Mutating a minibinder against a GreA/GreB C-terminal domain protein

The target is the transcription elongation factor GreA/GreB C-terminal domain-containing protein from Rhodobacterales.

Target sequence: MTIVNLAQPPTGGDFRSIFARTAAETGFLLTANDRSGVERMLRHRGTKHAPNPALLNGLLRHKLRISQPAPEPVPPTLVVAGCHVTYMISGEGARSGTLVMSSVPVPGRLLVATLLGATLLGMRKMQKVPLLRDTGEIDTLVVLDVAPPPEFDAA

Starting binder sequence: SKVRELRRELQELFREIRSLKARASRLNSDDPRGRSIRRAIDRLERILERQYRKLVDGDISDDAIDEAFDPDELDAIVYYAEFLEHTLDRAD

The predicted pose of the binder on its target:
Amino acid sequence: MTIVNLAQPPTGGDFRSIFARTAAETGFLLTANDRSGVERMLRHRGTKHAPNPALLNGLLRHKLRISQPAPEPVPPTLVVAGCHVTYMISGEGARSGTLVMSSVPVPGRLLVATLLGATLLGMRKMQKVPLLRDTGEIDTLVVLDVAPPPEFDAA
Amino acid sequence: SKVRELRRELQELFREIRSLKARASRLNSDDPRGRSIRRAIDRLERILERQYRKLVDGDISDDAIDEAFDPDELDAIVYYAEFLEHTLDRAD
Repeated sequence: MTIVNLAQPPTGGDFRSIFARTAAETGFLLTANDRSGVERMLRHRGTKHAPNPALLNGLLRHKLRISQPAPEPVPPTLVVAGCHVTYMISGEGARSGTLVMSSVPVPGRLLVATLLGATLLGMRKMQKVPLLRDTGEIDTLVVLDVAPPPEFDAA
Repeated sequence: SKVRELRRELQELFREIRSLKARASRLNSDDPRGRSIRRAIDRLERILERQYRKLVDGDISDDAIDEAFDPDELDAIVYYAEFLEHTLDRAD
């Protein structure tokens, strides 16, 4: 008979020790370029037209705080600005779009300056993370596929 | 037991979220930024309430806990509580 070794958490929220399942990886990785892009966006108030600017600013700052530097070379499974990402939100079918740091909407583009885009940035393929919606609902977001940024220079 | 531990963790998280709610209530009610933060905390509290009710009202046994609850869903509540706390810290 094996006794489960239970860690005593200092505050509420250590749920992983209660469950038998291996916890999903929830960490984020940011490239230096993407970190700089988010910092620039915050500095220049690129989020001011969002439905919930306070939430979006908080999410972007939180991601900067908790993210680790992406390894070099950048893994092909890492969501970076410019990549084409295929993702799924719980209860919905798969969707896709190109993730961009710009605040200018273009069809087929996912803006980092949205709750969805801010959450996608720095995720990895098959990573499952919580997604806060503008309605206040929290859904599950998973990245199904990542395609690298297209080259804008033909060599 | 797993049920007893989960109940304890949820109760602690309730205390944390209620503390955030009290802090958010001090924000200017006319400030749209304050309303957005308060709305998010209220929704997080409701999500946590549903999880707690499922545990208490559902008579969940230790054997059923892994199927009844998703640790990623519960971690989501912690994740957003942490970011909302940070957001309030910057708002003073």

All structures and binding outcomes here are predictions from a computer model's assessment of the interface, not measurements.

The first step, R33->I in the binder's second helix, gives a predicted affinity similar to that of the starting design, and is not kept. Both side chains rest against target A54, so the arginine's charge seems to add little.

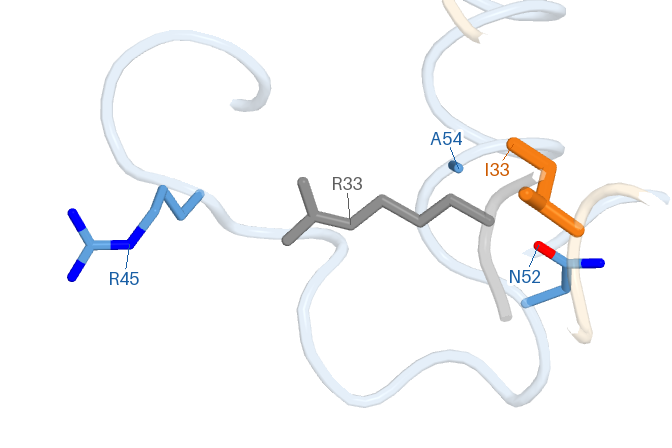
R33->I beside target R45, N52 and A54, with the old side chain gray, the new one orange and target residues blue. Throughout, dashed lines are the polar contacts of just the one model drawn; the discussion ignores those that don't recur across predictions.

With E12->A and D75->V introduced in helices 1 and 4, predicted affinity holds steady, and the starting design stands. Binder position 12 lets go of target G12, while position 75 trades a salt bridge with target R16 for glancing contact with F19 and T26. That salt bridge appears dispensable.

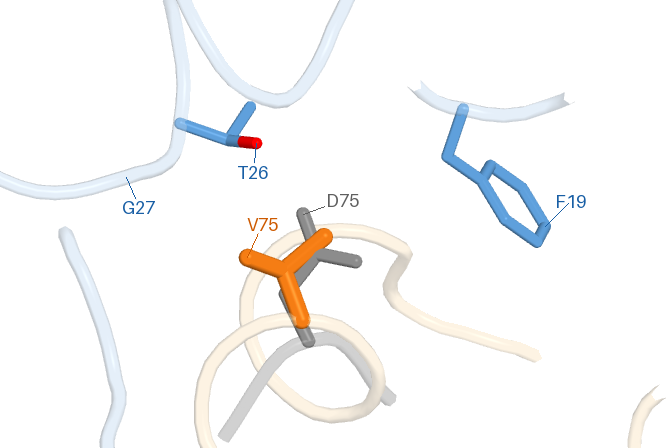
D75->V near target F19, T26 and G27, with the old binder laid onto the new pose.

Modelled affinity following F69->L and Y79->H turns out essentially unchanged, so neither is kept. The loop leucine still meets target F19 but loses the backbone hydrogen bond to R21. In helix 4, tyrosine's packing against target F28, L59, H62 and I66 gives way to a backbone hydrogen bond to H62. A new salt bridge from binder D72 to target R21 may offset these losses.

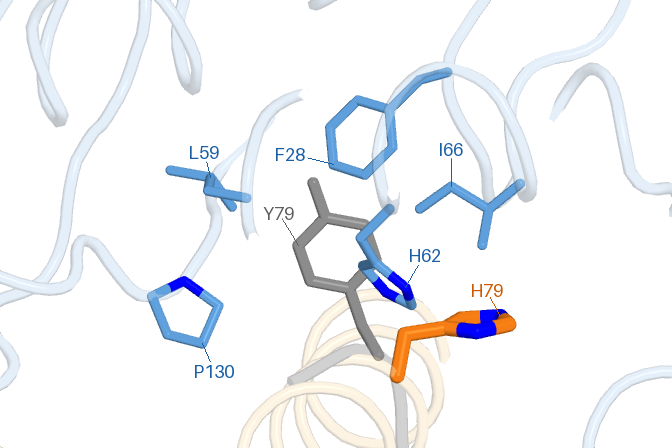
Y79->H among target F28, L59, H62, I66 and P130.

The variant with E9->D and D75->A has lower predicted affinity than the start and is dropped. The model cannot place it reliably. Binder E9 had hydrogen-bonded to the target backbone at G13 and D14, and the shorter aspartate may not reach. Since losing the salt bridge at binder position 75 was tolerated earlier, I suspect position 9, though neither mutation is isolated.

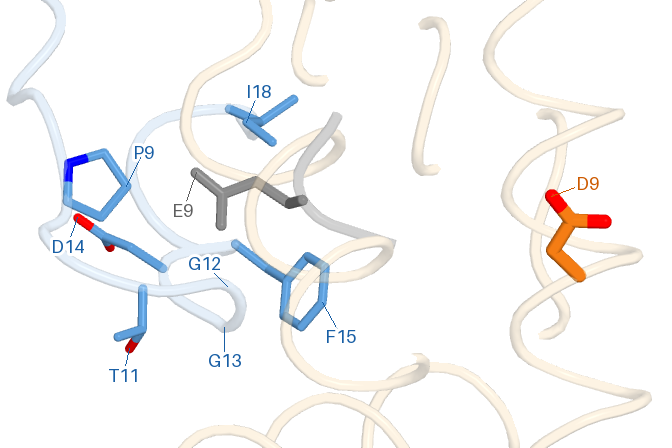
E9->D laid onto the earlier pose, near target G13, D14 and F15.

With R33->Q and D75->Y, predicted affinity rises, making this the best design so far. The glutamine lies against target N52 and P53 and hydrogen-bonds to the backbone of A54. The tyrosine gives up the salt bridge to target R16 and grazes T22 and T26, while binder P71 also reaches target T22. An amide suits exposed backbone, but either mutation could be responsible.

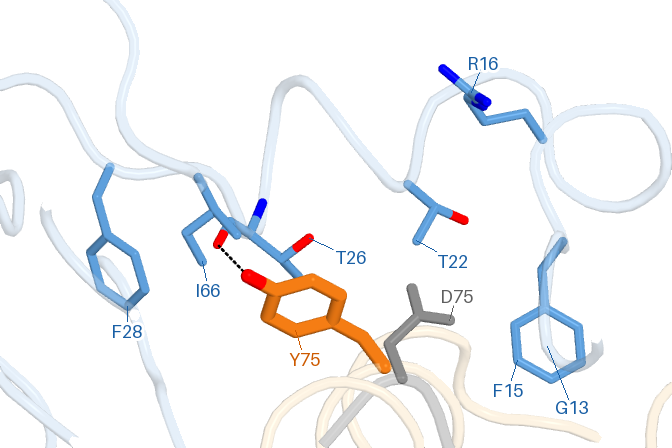
D75->Y with target R16, T22, T26 and F28.

Computed affinity after R43->G and L74->A is about the same, and both are set aside. Glycine forfeits a salt bridge to target E137 and packing against I138, while alanine keeps target F19 but loses F15. The binder shifts, and fresh contacts, including its A40 against target L132, may compensate.

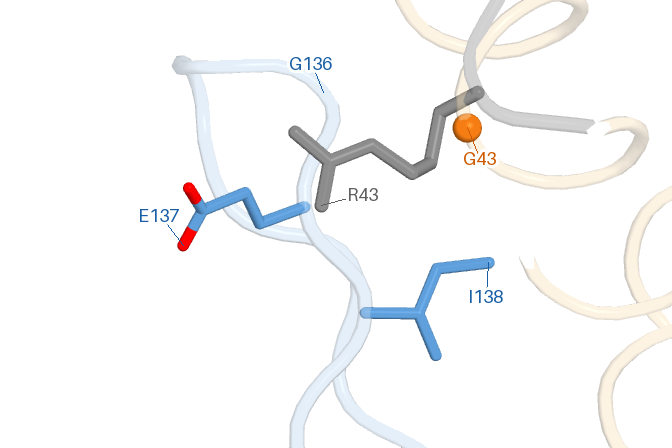
R43->G beside target G136, E137 and I138.

The E5->N and L74->Q variant is predicted to bind far more weakly than the best design so far, and is discarded without a dependable pose. Binder E5 had contacted target S17 and I18, and binder L74 sat against target F15 and F19. Alanine was tolerated at 74, so the trouble may be a polar amide facing those aromatic rings, although the asparagine could contribute.

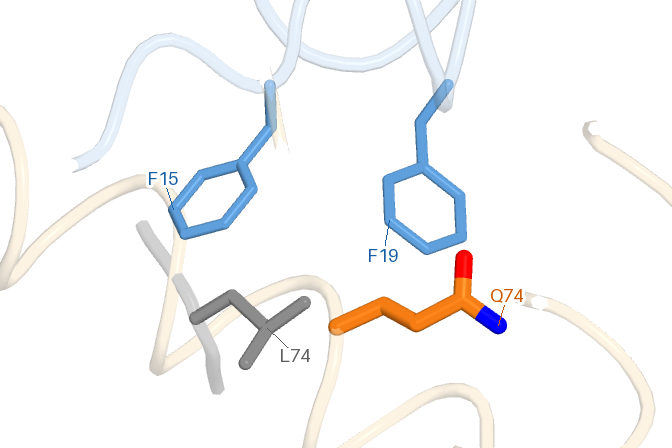
L74->Q laid onto the earlier pose, beside target F15 and F19.

With L13->I and F83->V, predicted affinity falls sharply, and the pair is rejected. Binder L13 had touched target F15, and binder F83 had covered target L55, G58, L59, H62 and L132. Both replacements branch close to the helical backbone, but with no trustworthy pose, this step alone cannot tell us which does the damage.

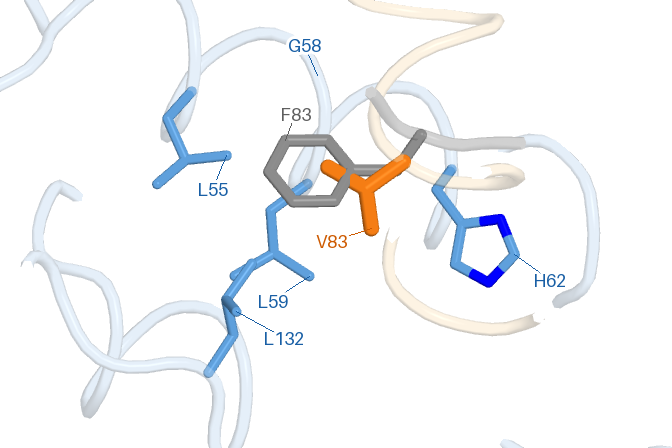
F83->V with target L55, G58, L59, H62 and L132.

Expected affinity following E5->T and A40->G comes out lower, so neither stays. Again the placement is uncertain. Threonine may miss the glutamate's hydrogen bond to target S17. The alanine only brushed target L132, G136 and I138, so any harm from glycine might come from loosening the binder's second helix.

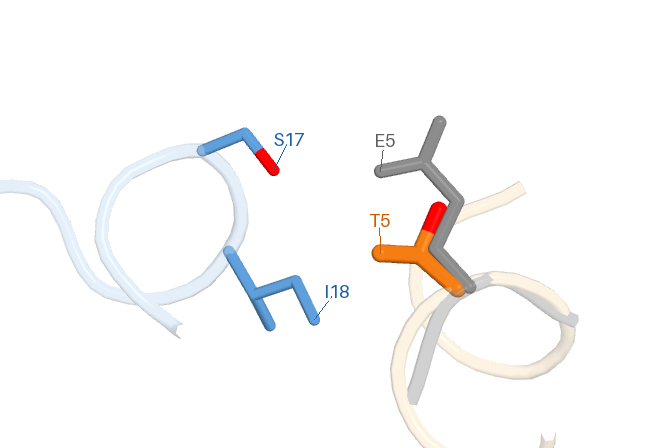
E5->T laid onto the earlier pose, near target S17 and I18.

The variant with F83->V alone has far higher predicted affinity and becomes the best design so far. Valine retains only target L59 and H62 from the phenylalanine's partners, while binder K2, Q33 and D66 gain contacts with target I18, N52 and A20, respectively. Perhaps the smaller side chain lets the binder seat better. The earlier collapse now points to L13->I, alone or in combination with this valine.

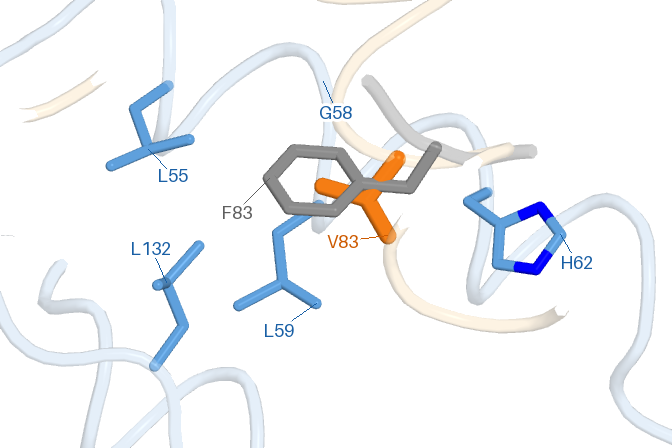
F83->V as a single mutation, amid target L55, G58, L59, H62 and L132.

With L6->V and V56->L, modelled affinity stays level, and neither is adopted. The shorter residue 6 loses target I18 and hardly reaches F15, while residue 56 has no stable target contact in either form. A new salt bridge between binder D72 and target K128 may balance the losses along helix 1.

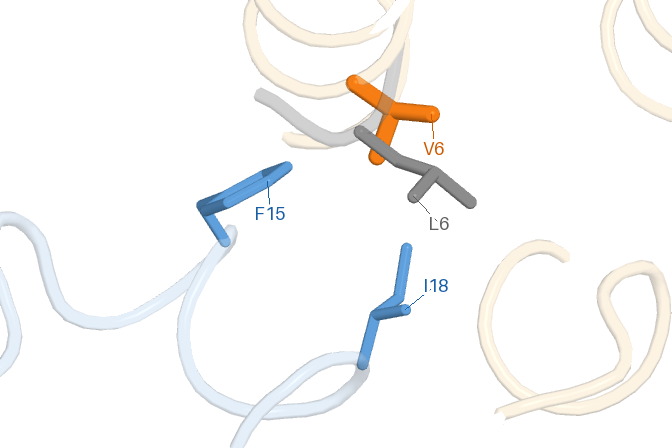
L6->V beside target F15 and I18.

Predicted binding after L6->F and E82->V is much the same, leaving the best design so far in place. The pose moves, with phenylalanine keeping target I18 but losing F15, and valine lying against target H62 as the glutamate did. Binder position 6 seems fairly indifferent to the size of its hydrophobic residue.

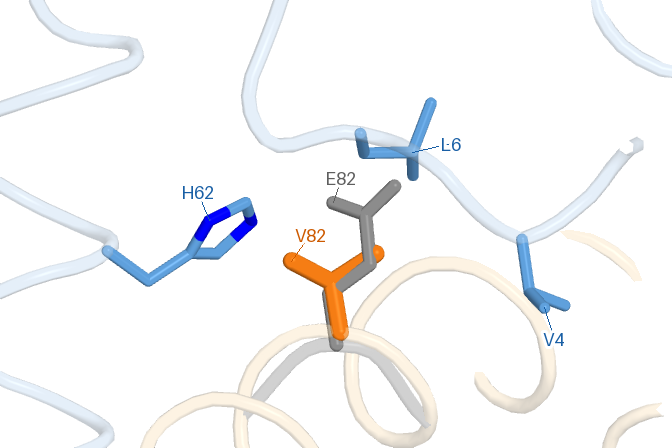
E82->V near target V4, L6 and H62.

The I37->Y and F69->M variant has lower computed affinity and is dropped. Tyrosine reaches target A54 and L55, where isoleucine only skimmed N52, and methionine preserves the contact with target F19. Elsewhere, binder D70 loses its salt bridge to target R21, and binder H86 leaves target G58. Those losses may outweigh the added packing.

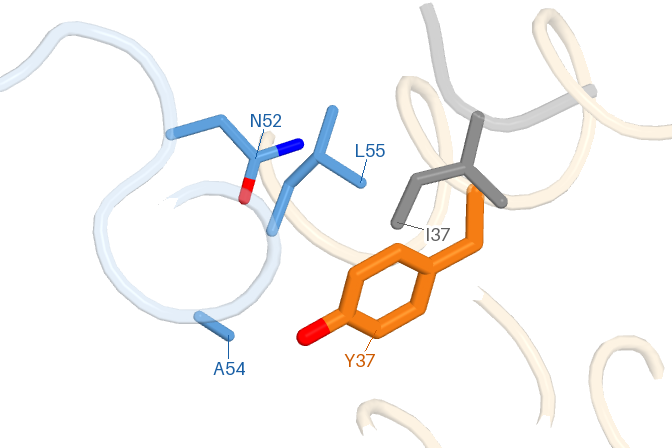
I37->Y beside target N52, A54 and L55.

With I65->M and A76->P, predicted affinity holds, and neither is carried forward. Residue 65, in the binder's third helix, disengages from target I18 and F19, while proline sits against target P130 as alanine did. In the shifted pose, binder Y75 gains packing with target T22 and P130, possibly making up the difference.

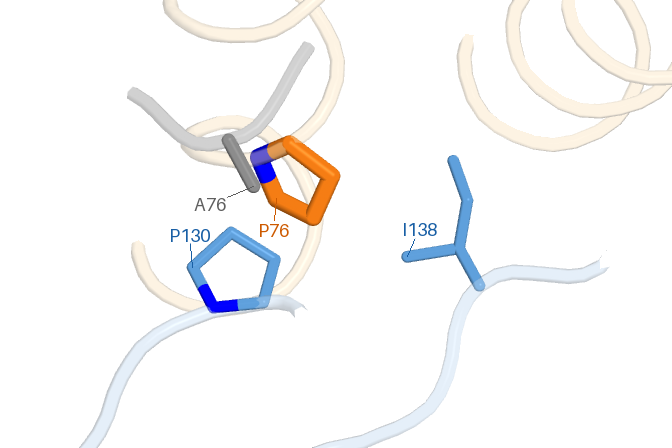
A76->P next to target P130 and I138.

Modelled affinity following D72->F and Y79->H turns out higher, and both are kept. Position 72 exchanges a salt bridge with target R21 for packing across K128, V129, P130 and T140, a strand surface that plausibly suits an aromatic ring. The histidine replaces tyrosine's broad packing with a hydrogen bond to target H62, and the pose shifts. Y79->H brought no gain in its earlier pairing, which hints at the phenylalanine without isolating it.

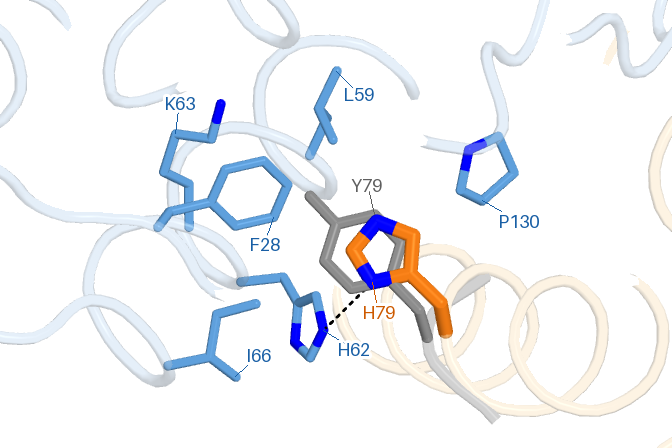
Y79->H among target F28, L59, H62, K63, I66 and P130.

The variant with P71->F and H86->L, both in helix 4, has higher predicted affinity and becomes the best design so far. Phenylalanine keeps target I18 and adds R21, while leucine keeps target H62 and swaps G58 for R61. Both may exploit the aliphatic stems of these arginines. The binder also resettles, its E9 now hydrogen-bonding to the target backbone at R16 and S17, so the gain may be partly indirect.

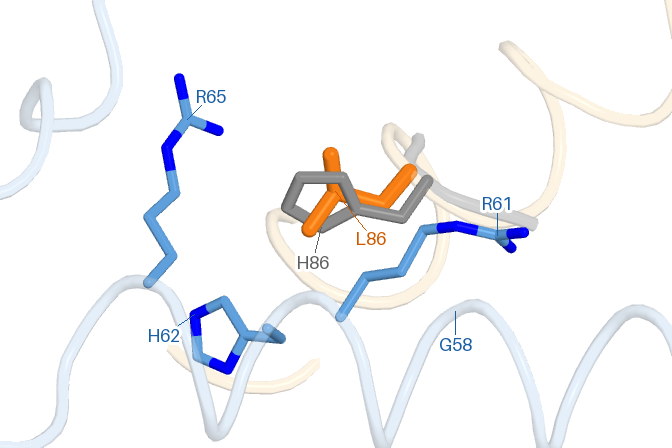
H86->L with target G58, R61, H62 and R65.

With E9->F and S36->T, expected affinity holds steady, and neither is kept. Position 9 loses its hydrogen bonds to target R16, S17 and I18, and the new ring lies against F15 and F19. Threonine hydrogen-bonds to the backbone of target D134, which serine scarcely reached. The pose changes, apparently trading one set of contacts for a comparable one.

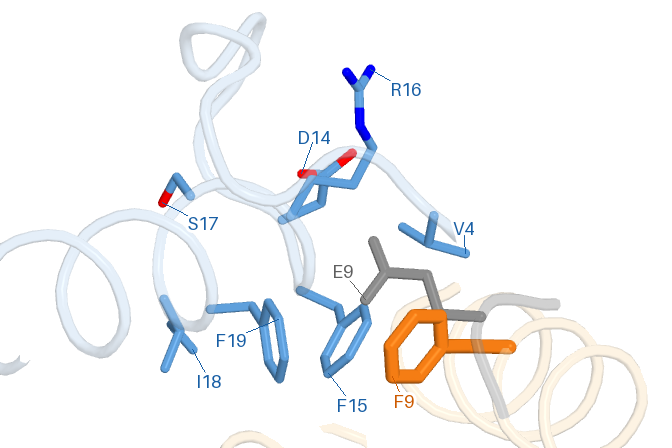
E9->F near target D14, F15, R16, S17, I18 and F19.

The best design overall carries R33->Q, P71->F, D72->F, D75->Y, Y79->H, F83->V and H86->L. It is predicted to bind far better than the start, with a confidently modelled interface.

Final sequence: SKVRELRRELQELFREIRSLKARASRLNSDDPQGRSIRRAIDRLERILERQYRKLVDGDISDDAIDEAFDFFELYAIVHYAEVLELTLDRAD

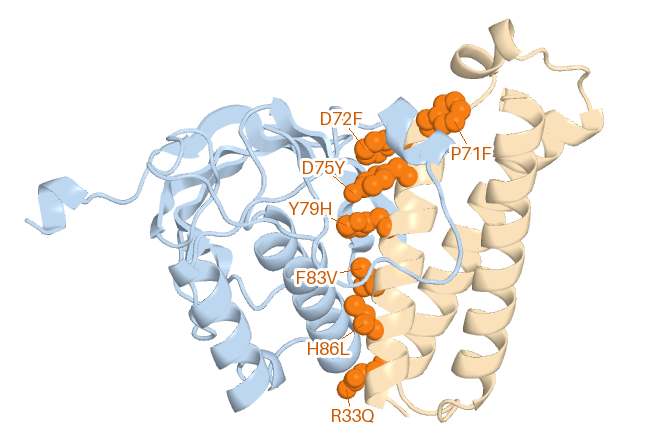
The final complex, with the target pale blue, the binder pale orange and side chains that differ from the start as orange spheres.

The predictions favor a largely hydrophobic and aromatic face on binder helix 4. That means rings at 71 against target I18 and R21, at 72 on the strands around target P130, and at 75 between target F19, T22, T26 and P130. Around target H62, they favor histidine at binder 79, leucine at 86 and a compact valine at 83, the only gain traced to a single mutation. Binder Y80, never varied, hydrogen-bonds to the target backbone at P130 and L132.

On the flanks, the favored binder has glutamine at 33 by target N52 and P53, leucine at 13 against target F15, and glutamate at 9 reaching the nearby backbone, though phenylalanine was tolerated at 9. The predictions argue against phenylalanine at binder 83. More tentatively, because these came in pairs, they discourage asparagine or threonine at 5, aspartate at 9, isoleucine at 13, glycine at 40, glutamine at 74, and tyrosine at 37 together with methionine at 69.